# Reshaping a minibinder against a Donghicola regulator

The target is a putative regulator from Donghicola.

Target sequence: MARLLLCDDDPMYSLALSALLGDWGHSVKTTETAQEALDHLASHTVDLAILDVVMPGGGGVSLLHQIKDLYPNLPTIVCTGRDFLFETPLMEIGMEKADEKIKKTIDPADLLAVINRLLKQAKKVG

Starting binder sequence: DDEDIDELIFALFKALVDMEDDDTMSEEEKGRIRESFRADLRAFGISDPDLAELDRVRADLEAAGASDEERERAIREAIREIRRRARRR

Predicted structure:
């Protein structure tokens, strides 16, 4: 049971992912903008964050940087549906601080395994 | 760190340039990415006029036949100058 934050402006993806994570027993807060995600983090405990790279009004690149500056131990996954981004240095240089980088086409079972691994690793540190 | 932020800015700028050359992407999709990455750049202190300045540097060097390495070096230097000016404001 973990408290997850999802920052993604795609309502279909957010709904599907929240339902999947809820079936796994997690509590999911969804936000559509970087500012909403930061506001939530400032007033609530979050065990893991999932950030979309491309969002109107502010994407996952600056959000990841801010989250790691403010919450360096918060496990953070960045995701994108834009395959061309994986062919640019943005994913290696700009997103290097992310604990995991995934394509949105990832098999749901593999995503859940990544989440469980990161949550387990965070507990061993704490 | 300032050097890490400079490289983030460079990576965002290069992704925008590469995106504009991608013929497989719709203009609607390019518009979404453009809006998102411009917001990221603004968060790192690169205004829309600053971004236009970077693009002018890139275009001038391409017209002059500069190598990829020369263009990237010049763009990184322009990023550092832009950020230095912003701090003085």
């Amino acid at each position: 049971m973990a408290r997850l934050l999802l920052c993604d402006d795609d309502p279909m993806y957010s709904l599907a992912l929240s339902a999947l994570l809820g079936d796994w027993g997690h509590s999911v807060k969804t936000t559509e903008t970087a500012q909403e995600a930061l506001d939530h983090l400032a007033s609530h405990t979050v065990d893991l964050a999932i950030l979309d790279v491309v969002m109107p009004g502010g994407g996952g690149v600056s959000l990841l940087h801010q989250i790691k500056d403010l919450y360096p131990n918060l496990p953070t996954i960045v995701c994108t549906g834009r395959d061309f981004l994986f062919e640019t240095p943005l994913m290696e240089i700009g997103m290097e601080k992310a604990d995991e980088k995934i394509k949105k086409t990832i098999d749901p079972a593999d995503l859940l395994a990544v989440i469980n691994r990161l949550l387990k690793q965070a507990k061993k540190v704490g | 760190d300032d050097e890490d932020i400079d490289e983030l800015i460079f990576a965002l700028f290069k992704a925008l340039v590469d995106m504009e050359d991608d013929d497989t992407m719709s203009e609607e999709e390019k518009g979404r990415i453009r809006e998102s990455f411009r917001a990221d750049l603004r968060a790192f202190g690169i205004s829309d006029p600053d971004l236009a300045e970077l693009d002018r540097v890139r275009a001038d060097l391409e017209a002059a036949g500069a190598s990829d390495e020369e263009r990237e070096r010049a763009i990184r230097e322009a990023i550092r100058e832009i950020r230095r000016r912003a701090r003085r404001r």

All structures and binding changes here come from a model's predictions for each variant, not from measurements.

## 1. What do Leu12→Ile, Glu35→Ala and Asp40→Asn do to the binder?

Together they are predicted to be severely damaging. In the starting binder, Leu12 rests against the target's Val61 and Leu90, Glu35 lies on its Pro56, and Asp40 hydrogen-bonds to its Gly59 and Ser62. The mutant cannot be placed reliably on the target, and no single substitution can be blamed. The starting sequence remains the working design.

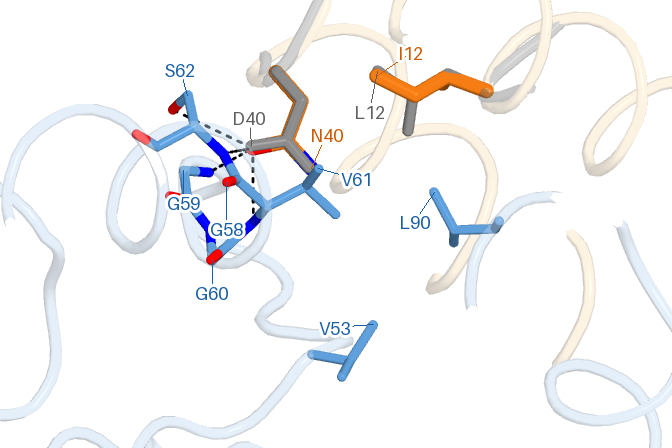
Asp40→Asn and Leu12→Ile near the target's Gly59, Val61, Ser62 and Leu90, with old side chains gray, new ones orange and target residues blue. Only one of the repeated predictions is pictured each time, with dashes for its possible hydrogen bonds; only those that persist from model to model count as bonds in the text.

## 2. Does Glu7→Asn make a difference?

Predicted affinity stays about the same. Position 7, on the binder's first helix, only grazes the target's Ile93 with either side chain, so its negative charge seems to contribute little. The working design keeps Glu7.

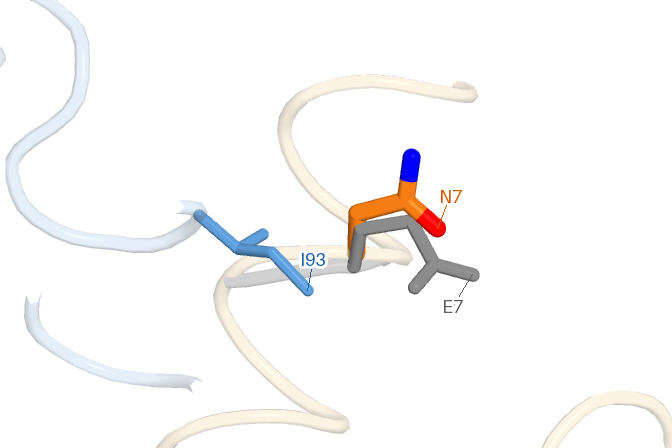
Glu7→Asn beside the target's Ile93.

## 3. How do Phe37→Tyr and Phe44→Asn fare?

The modelled interface deteriorates sharply, and both are dropped. On the binder's second helix, Phe37 nestles among the target's Val53, Val54, Leu85 and Leu90, whereas tyrosine keeps only Leu90. Asn44 trades phenylalanine's packing against target Val61, Ser62 and His65 for a hydrogen bond to Ser62. Both bring polar groups to sites of nonpolar packing, a plausible reason for the loss.

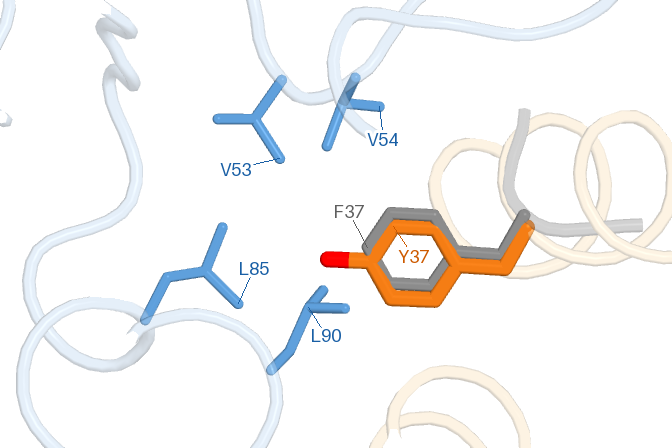
Phe37→Tyr among the target's Val53, Val54, Leu85 and Leu90.

## 4. What happens with Ala43→Tyr?

This mutant is predicted to bind more tightly. Alanine, on the second helix, scarcely reaches the target's Ser62, while tyrosine lies against both Ser62 and Gln66. The large ring probably covers surface that a methyl group leaves open, outweighing a lost contact between binder Phe44 and target Val61. Tyr43 joins the working design.

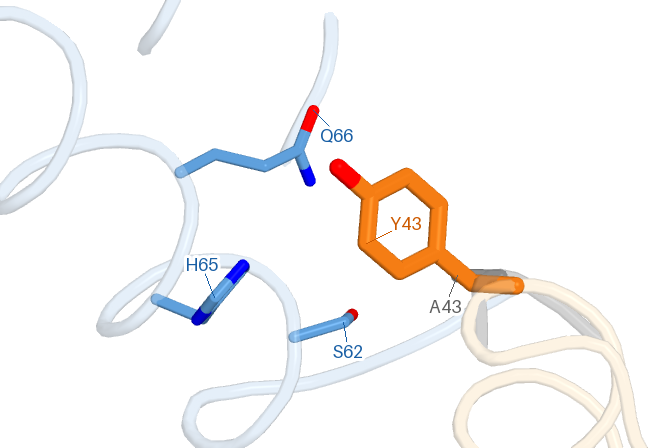
Ala43→Tyr beside the target's Ser62, His65 and Gln66.

## 5. What is the effect of Asp40→Gln?

Predicted affinity decreases. Asp40 hydrogen-bonds to the backbone of the target's Gly59 and Ser62 and to the Ser62 side chain, where a glycine-rich loop runs into a helix. Such sites often suit a carboxylate, because backbone NH groups lie exposed there.

The longer, neutral glutamine makes backbone hydrogen bonds of its own but loses the one to the serine side chain, and binder Phe37 loses contact with target Val54. New polar contacts elsewhere apparently do not compensate, so Asp40 stays.

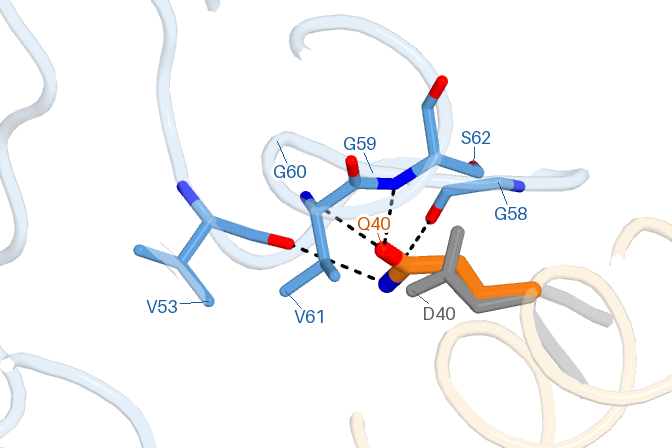
Asp40→Gln at the target's Val53 and the stretch from Gly58 to Ser62.

## 6. Where do Asp4→Arg and Leu8→Val lead?

They give a better predicted binder, and both are carried forward. On the first helix, Asp4 has no lasting partner, but arginine forms a salt bridge with the target's Glu96. Position 8 shifts from target Val61 to His65 and Gly94, and binder Ala11 gains contact with target Pro89. The benefit could come from charge pairing, from the smaller valine letting the helix settle, or from both.

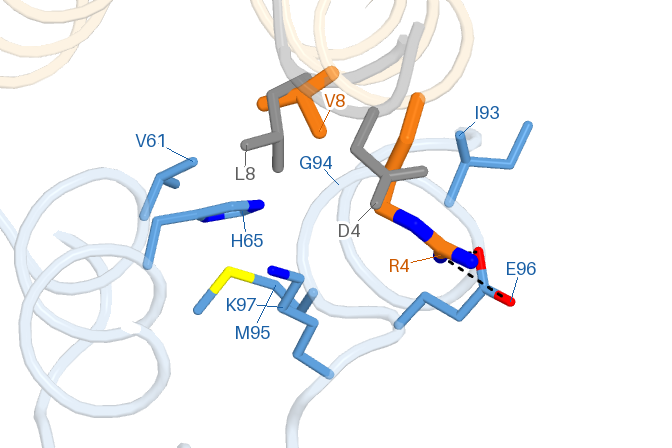
Leu8→Val and Asp4→Arg near the target's Val61, His65, Gly94 and Glu96.

## 7. What comes of Glu7→Asp with Asp40→Pro?

The mutant is a far poorer predicted binder and is set aside. No dependable binding arrangement emerges. Glu7 is peripheral, so suspicion falls on proline, which cannot reproduce aspartate's hydrogen bonds to target Gly59 and Ser62 and tends to disrupt helices. The pairing leaves that unproven.

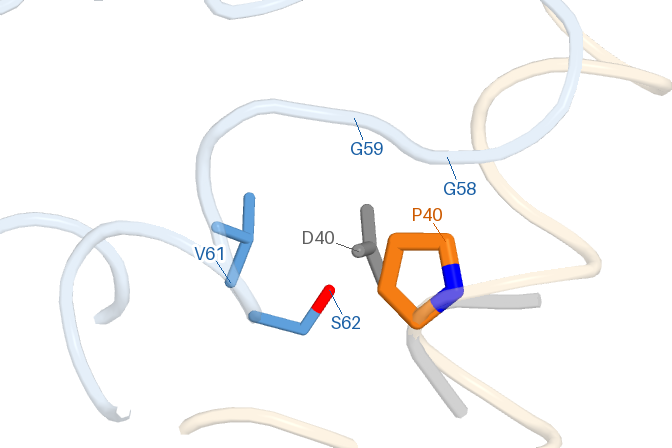
Asp40→Pro near the target's Gly58, Gly59, Val61 and Ser62.

## 8. Does Ala39→Ser change anything?

It is predicted to be tolerated, with no clear gain. Alanine sits against the target's Gly57, and serine merely skims the loop from Gly57 to Gly59. The added hydroxyl appears to find no useful partner, and Ala39 is retained.

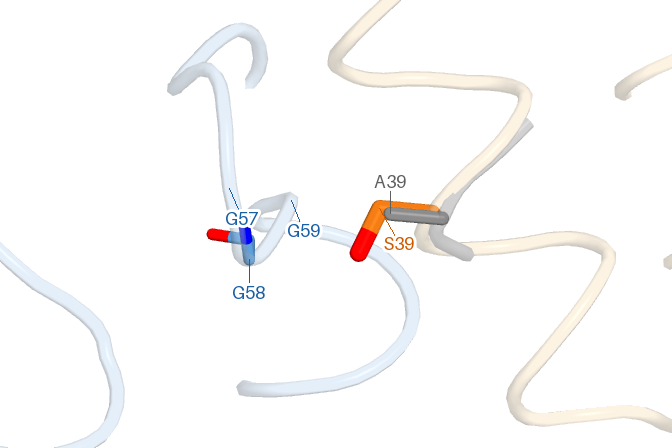
Ala39→Ser alongside the target's Gly57, Gly58 and Gly59.

## 9. How do Arg4→Asn, Tyr43→Leu and Phe44→Tyr play out?

This combination is predicted to bind more weakly and is not kept. Asn4 gives up the salt bridge to target Glu96, and Leu43 keeps target Ser62 but no longer reaches Gln66. Tyr44 hydrogen-bonds to the target's His65 and Val61 backbone in place of packing against those residues. Binder Arg32 also loses its salt bridge to target Asp9. Any of these changes could contribute.

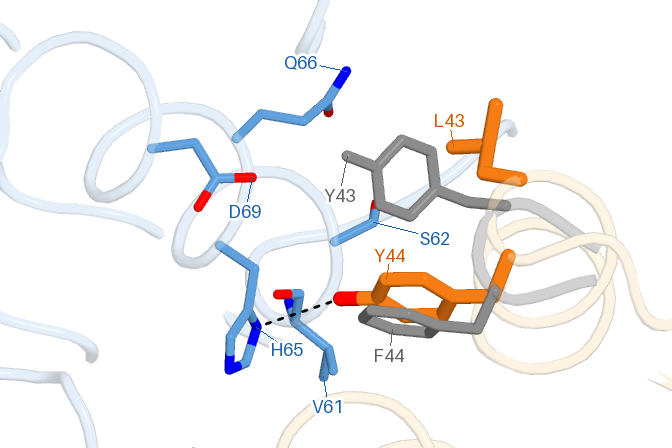
Phe44→Tyr and Tyr43→Leu facing the target's Val61, Ser62, His65 and Gln66.

## 10. What does Asp40→Phe do?

Predicted affinity falls steeply, and the mutant has no convincing position on the target. A bulky nonpolar ring cannot accept the hydrogen bonds that target Gly59 and Ser62 offer, and it probably crowds the loop. Because this substitution comes alone, it points directly to the importance of Asp40, which remains.

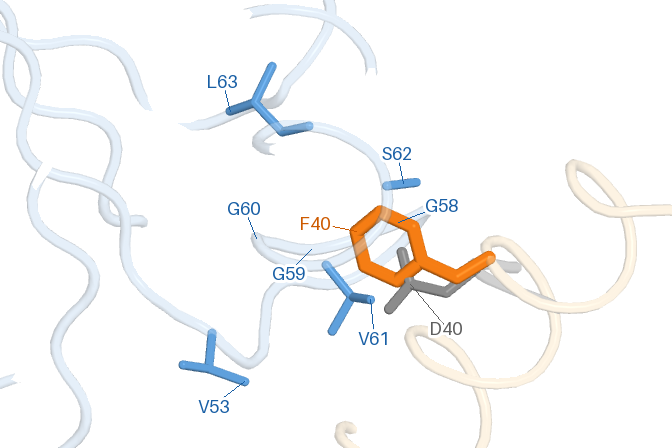
Asp40→Phe, overlaid on the working design's pose, against target residues Val53 and Gly58 to Leu63.

## 11. How does the interface respond to Ser36→Tyr?

The modelled interface deteriorates greatly, so serine stays. Ser36 fits against the target's Val54 and Met55 and hydrogen-bonds to the Met55 backbone. Tyrosine extends to Pro56 but loses that bond. Binder Arg32, Ile33 and Glu35 also lose their respective contacts with target Asp9, Val54 and Pro56, suggesting that the ring wedges a close-fitting region apart.

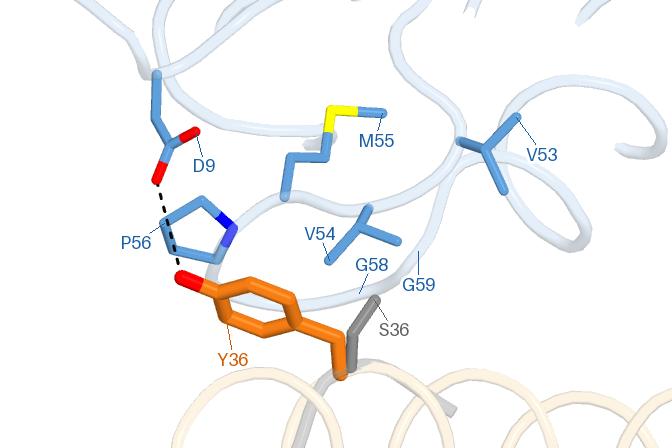
Ser36→Tyr near the target's Asp9, Val54, Met55 and Pro56.

## 12. What follows from the charge reversal Arg4→Glu?

The mutant is predicted to bind about as well as the working design. Glutamate replaces the salt bridge to target Glu96 with one to neighbouring Lys97, while binder Ala11 slips off target Pro89. With both charges available on the target, this site seems able to accommodate either sign. Arg4 is kept.

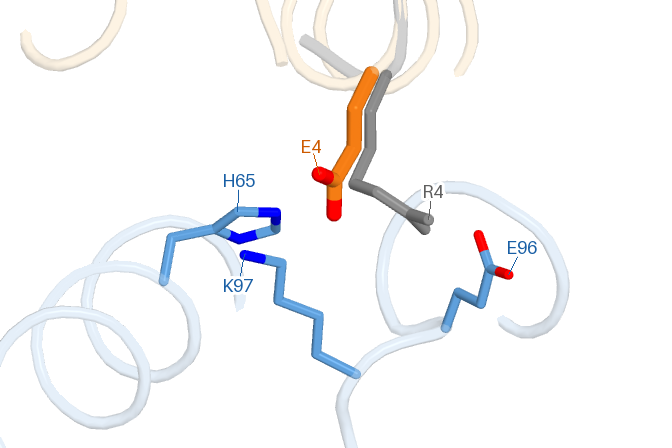
Arg4→Glu near the target's His65, Glu96 and Lys97.

## 13. And what about Glu7→Lys?

Predicted affinity is essentially unchanged, and Glu7 stays. Lysine, like glutamate, makes only glancing contact with the target's Ile93. Negative, neutral and positive side chains have now behaved alike here, as expected at the margin of an interface.

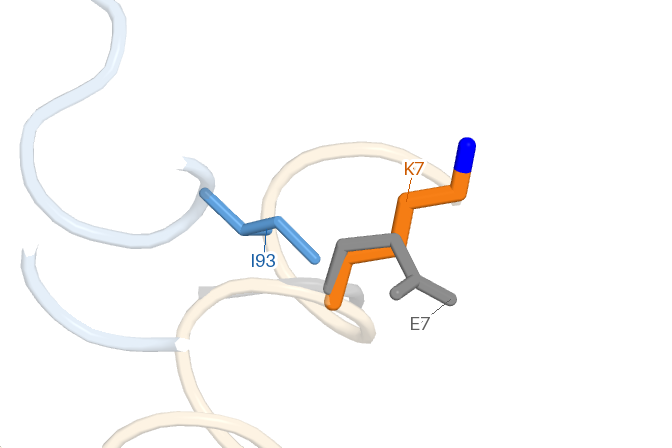
Glu7→Lys beside the target's Ile93.

## 14. What do Arg4→Trp, Ser36→Tyr and Asp40→Ser do together?

They are predicted to be highly damaging and are discarded. The mutant yields no trustworthy complex. It replaces the side chains that bond to target Glu96, Met55, Gly59 and Ser62. Ser36→Tyr already causes a large predicted loss alone, so this result says little about the other two substitutions.

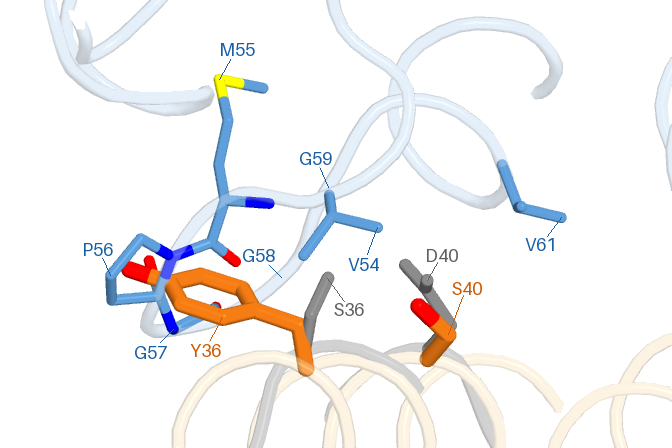
Ser36→Tyr and Asp40→Ser, overlaid on the working design's pose, along the target's loop from Val54 to Gly59.

## 15. How does Glu29→Arg with Asp40→Glu turn out?

The pair is predicted to bind far more weakly, and neither is adopted. Glu29 only brushes the target's Arg82, and arginine there brings two positive charges close together. Glu40 preserves aspartate's hydrogen bonds and adds one to the backbone of target Val61, so lost bonds do not explain the drop. Repulsion, strain from the longer side chain, or both may be responsible.

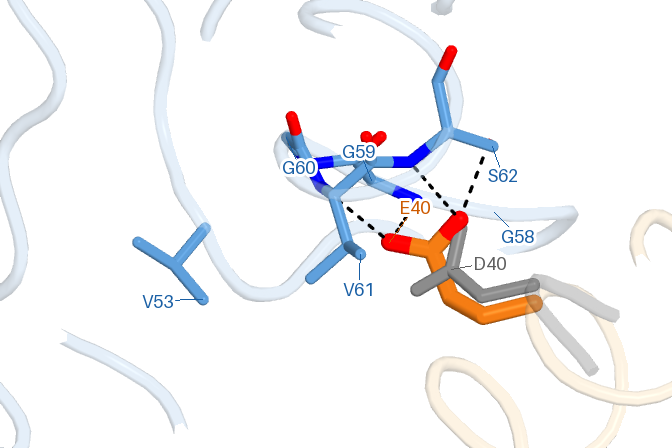
Asp40→Glu at the target's Gly58, Gly59, Val61 and Ser62.

## 16. What results from Lys14→Ile, Asp22→Asn and Arg32→Asp?

The trio is predicted to be advantageous and enters the working design. Arg32 pairs with the target's Asp9 but also sits near its positive Arg82. Aspartate forms a salt bridge with Arg82 instead, turning a likely repulsion into an attraction.

Ile14 keeps lysine's contact with target Pro89, the binder's loop residue 22 loses a faint contact with target Phe84, and binder Ala15 now meets target Thr88. The charge swap is an appealing explanation, but it is not tested alone.

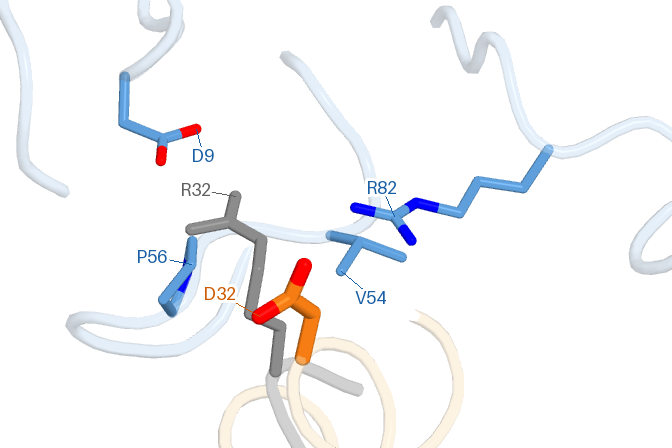
Arg32→Asp near the target's Asp9 and Arg82.

## 17. Does Glu29→Asp matter?

It is predicted to be tolerated, without a real advantage. Aspartate turns a marginal contact with target Arg82 into a salt bridge, while binder Ser36 loses its packing against target Met55. Since binder Asp32 already pairs with Arg82, a second acidic partner may add little. Glu29 remains.

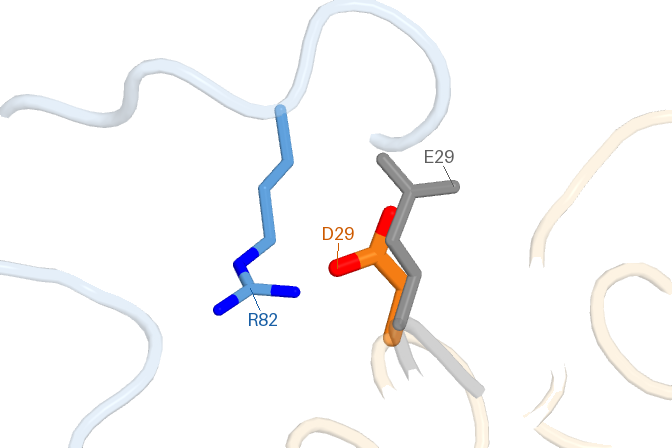
Glu29→Asp beside the target's Arg82.

## 18. What does Phe44→Leu bring?

The result is a poorer predicted binder, so Phe44 is retained. Phenylalanine leans on the target's Ser62 and His65, whereas leucine holds no consistent contact. Being hydrophobic seems insufficient here, and the ring's reach and flat face probably matter.

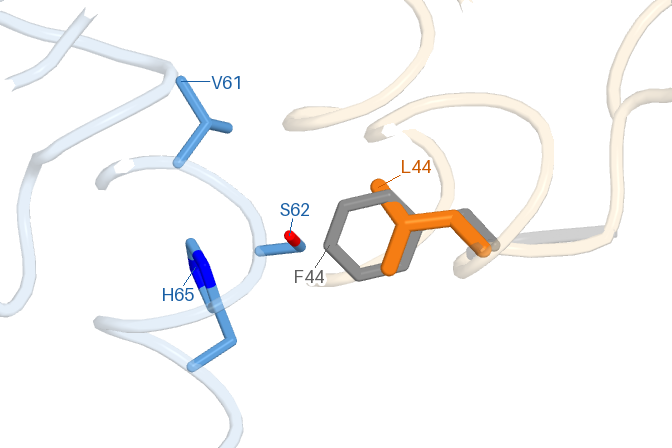
Phe44→Leu opposite the target's Val61, Ser62 and His65.

## What does this target want from a binder?

The best design is mutant 16, a far better predicted binder than the start. It carries Asp4→Arg, Leu8→Val, Lys14→Ile, Asp22→Asn, Arg32→Asp and Ala43→Tyr.

Final binder sequence: DDERIDEVIFALFIALVDMEDNDTMSEEEKGDIRESFRADLRYFGISDPDLAELDRVRADLEAAGASDEERERAIREAIREIRRRARRR

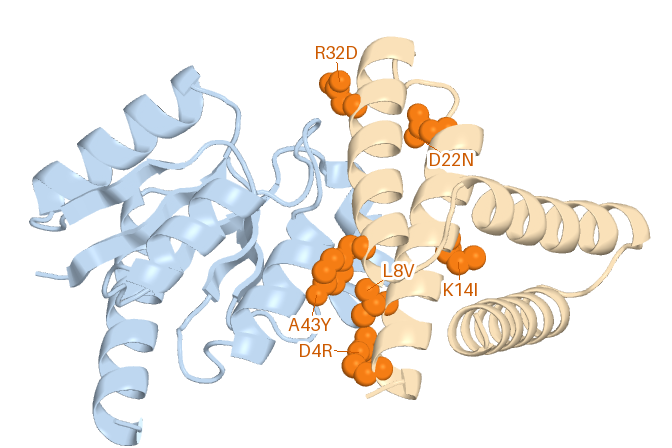
The final complex, with the target pale blue, the binder pale orange and side chains that differ from the start as orange spheres.

The predictions favor short polar side chains where the binder's second helix meets the target backbone: Ser36 at Met55, and Asp40 where the glycine-rich loop leads to Ser62. Around them, they favor rings, with Phe37 in the target's valine and leucine patch, and Tyr43 and Phe44 along its helix bearing Ser62, His65 and Gln66. The binder's Val8, Ala11, Leu12 and Ile14 add nonpolar packing from the first helix, while its Met19, Met25 and Ile33 meet target Phe84.

An acidic residue at binder position 32, facing target Arg82, appears preferable, though that evidence comes from combined substitutions. Position 4 accepts either charge, position 7 is permissive, and positions 29 and 39 allow conservative changes. The predictions argue against bulk at 36, replacing Asp40 and shrinking Phe44, and more tentatively against polar groups at 37 and 44 or positive charge near the target's Arg82.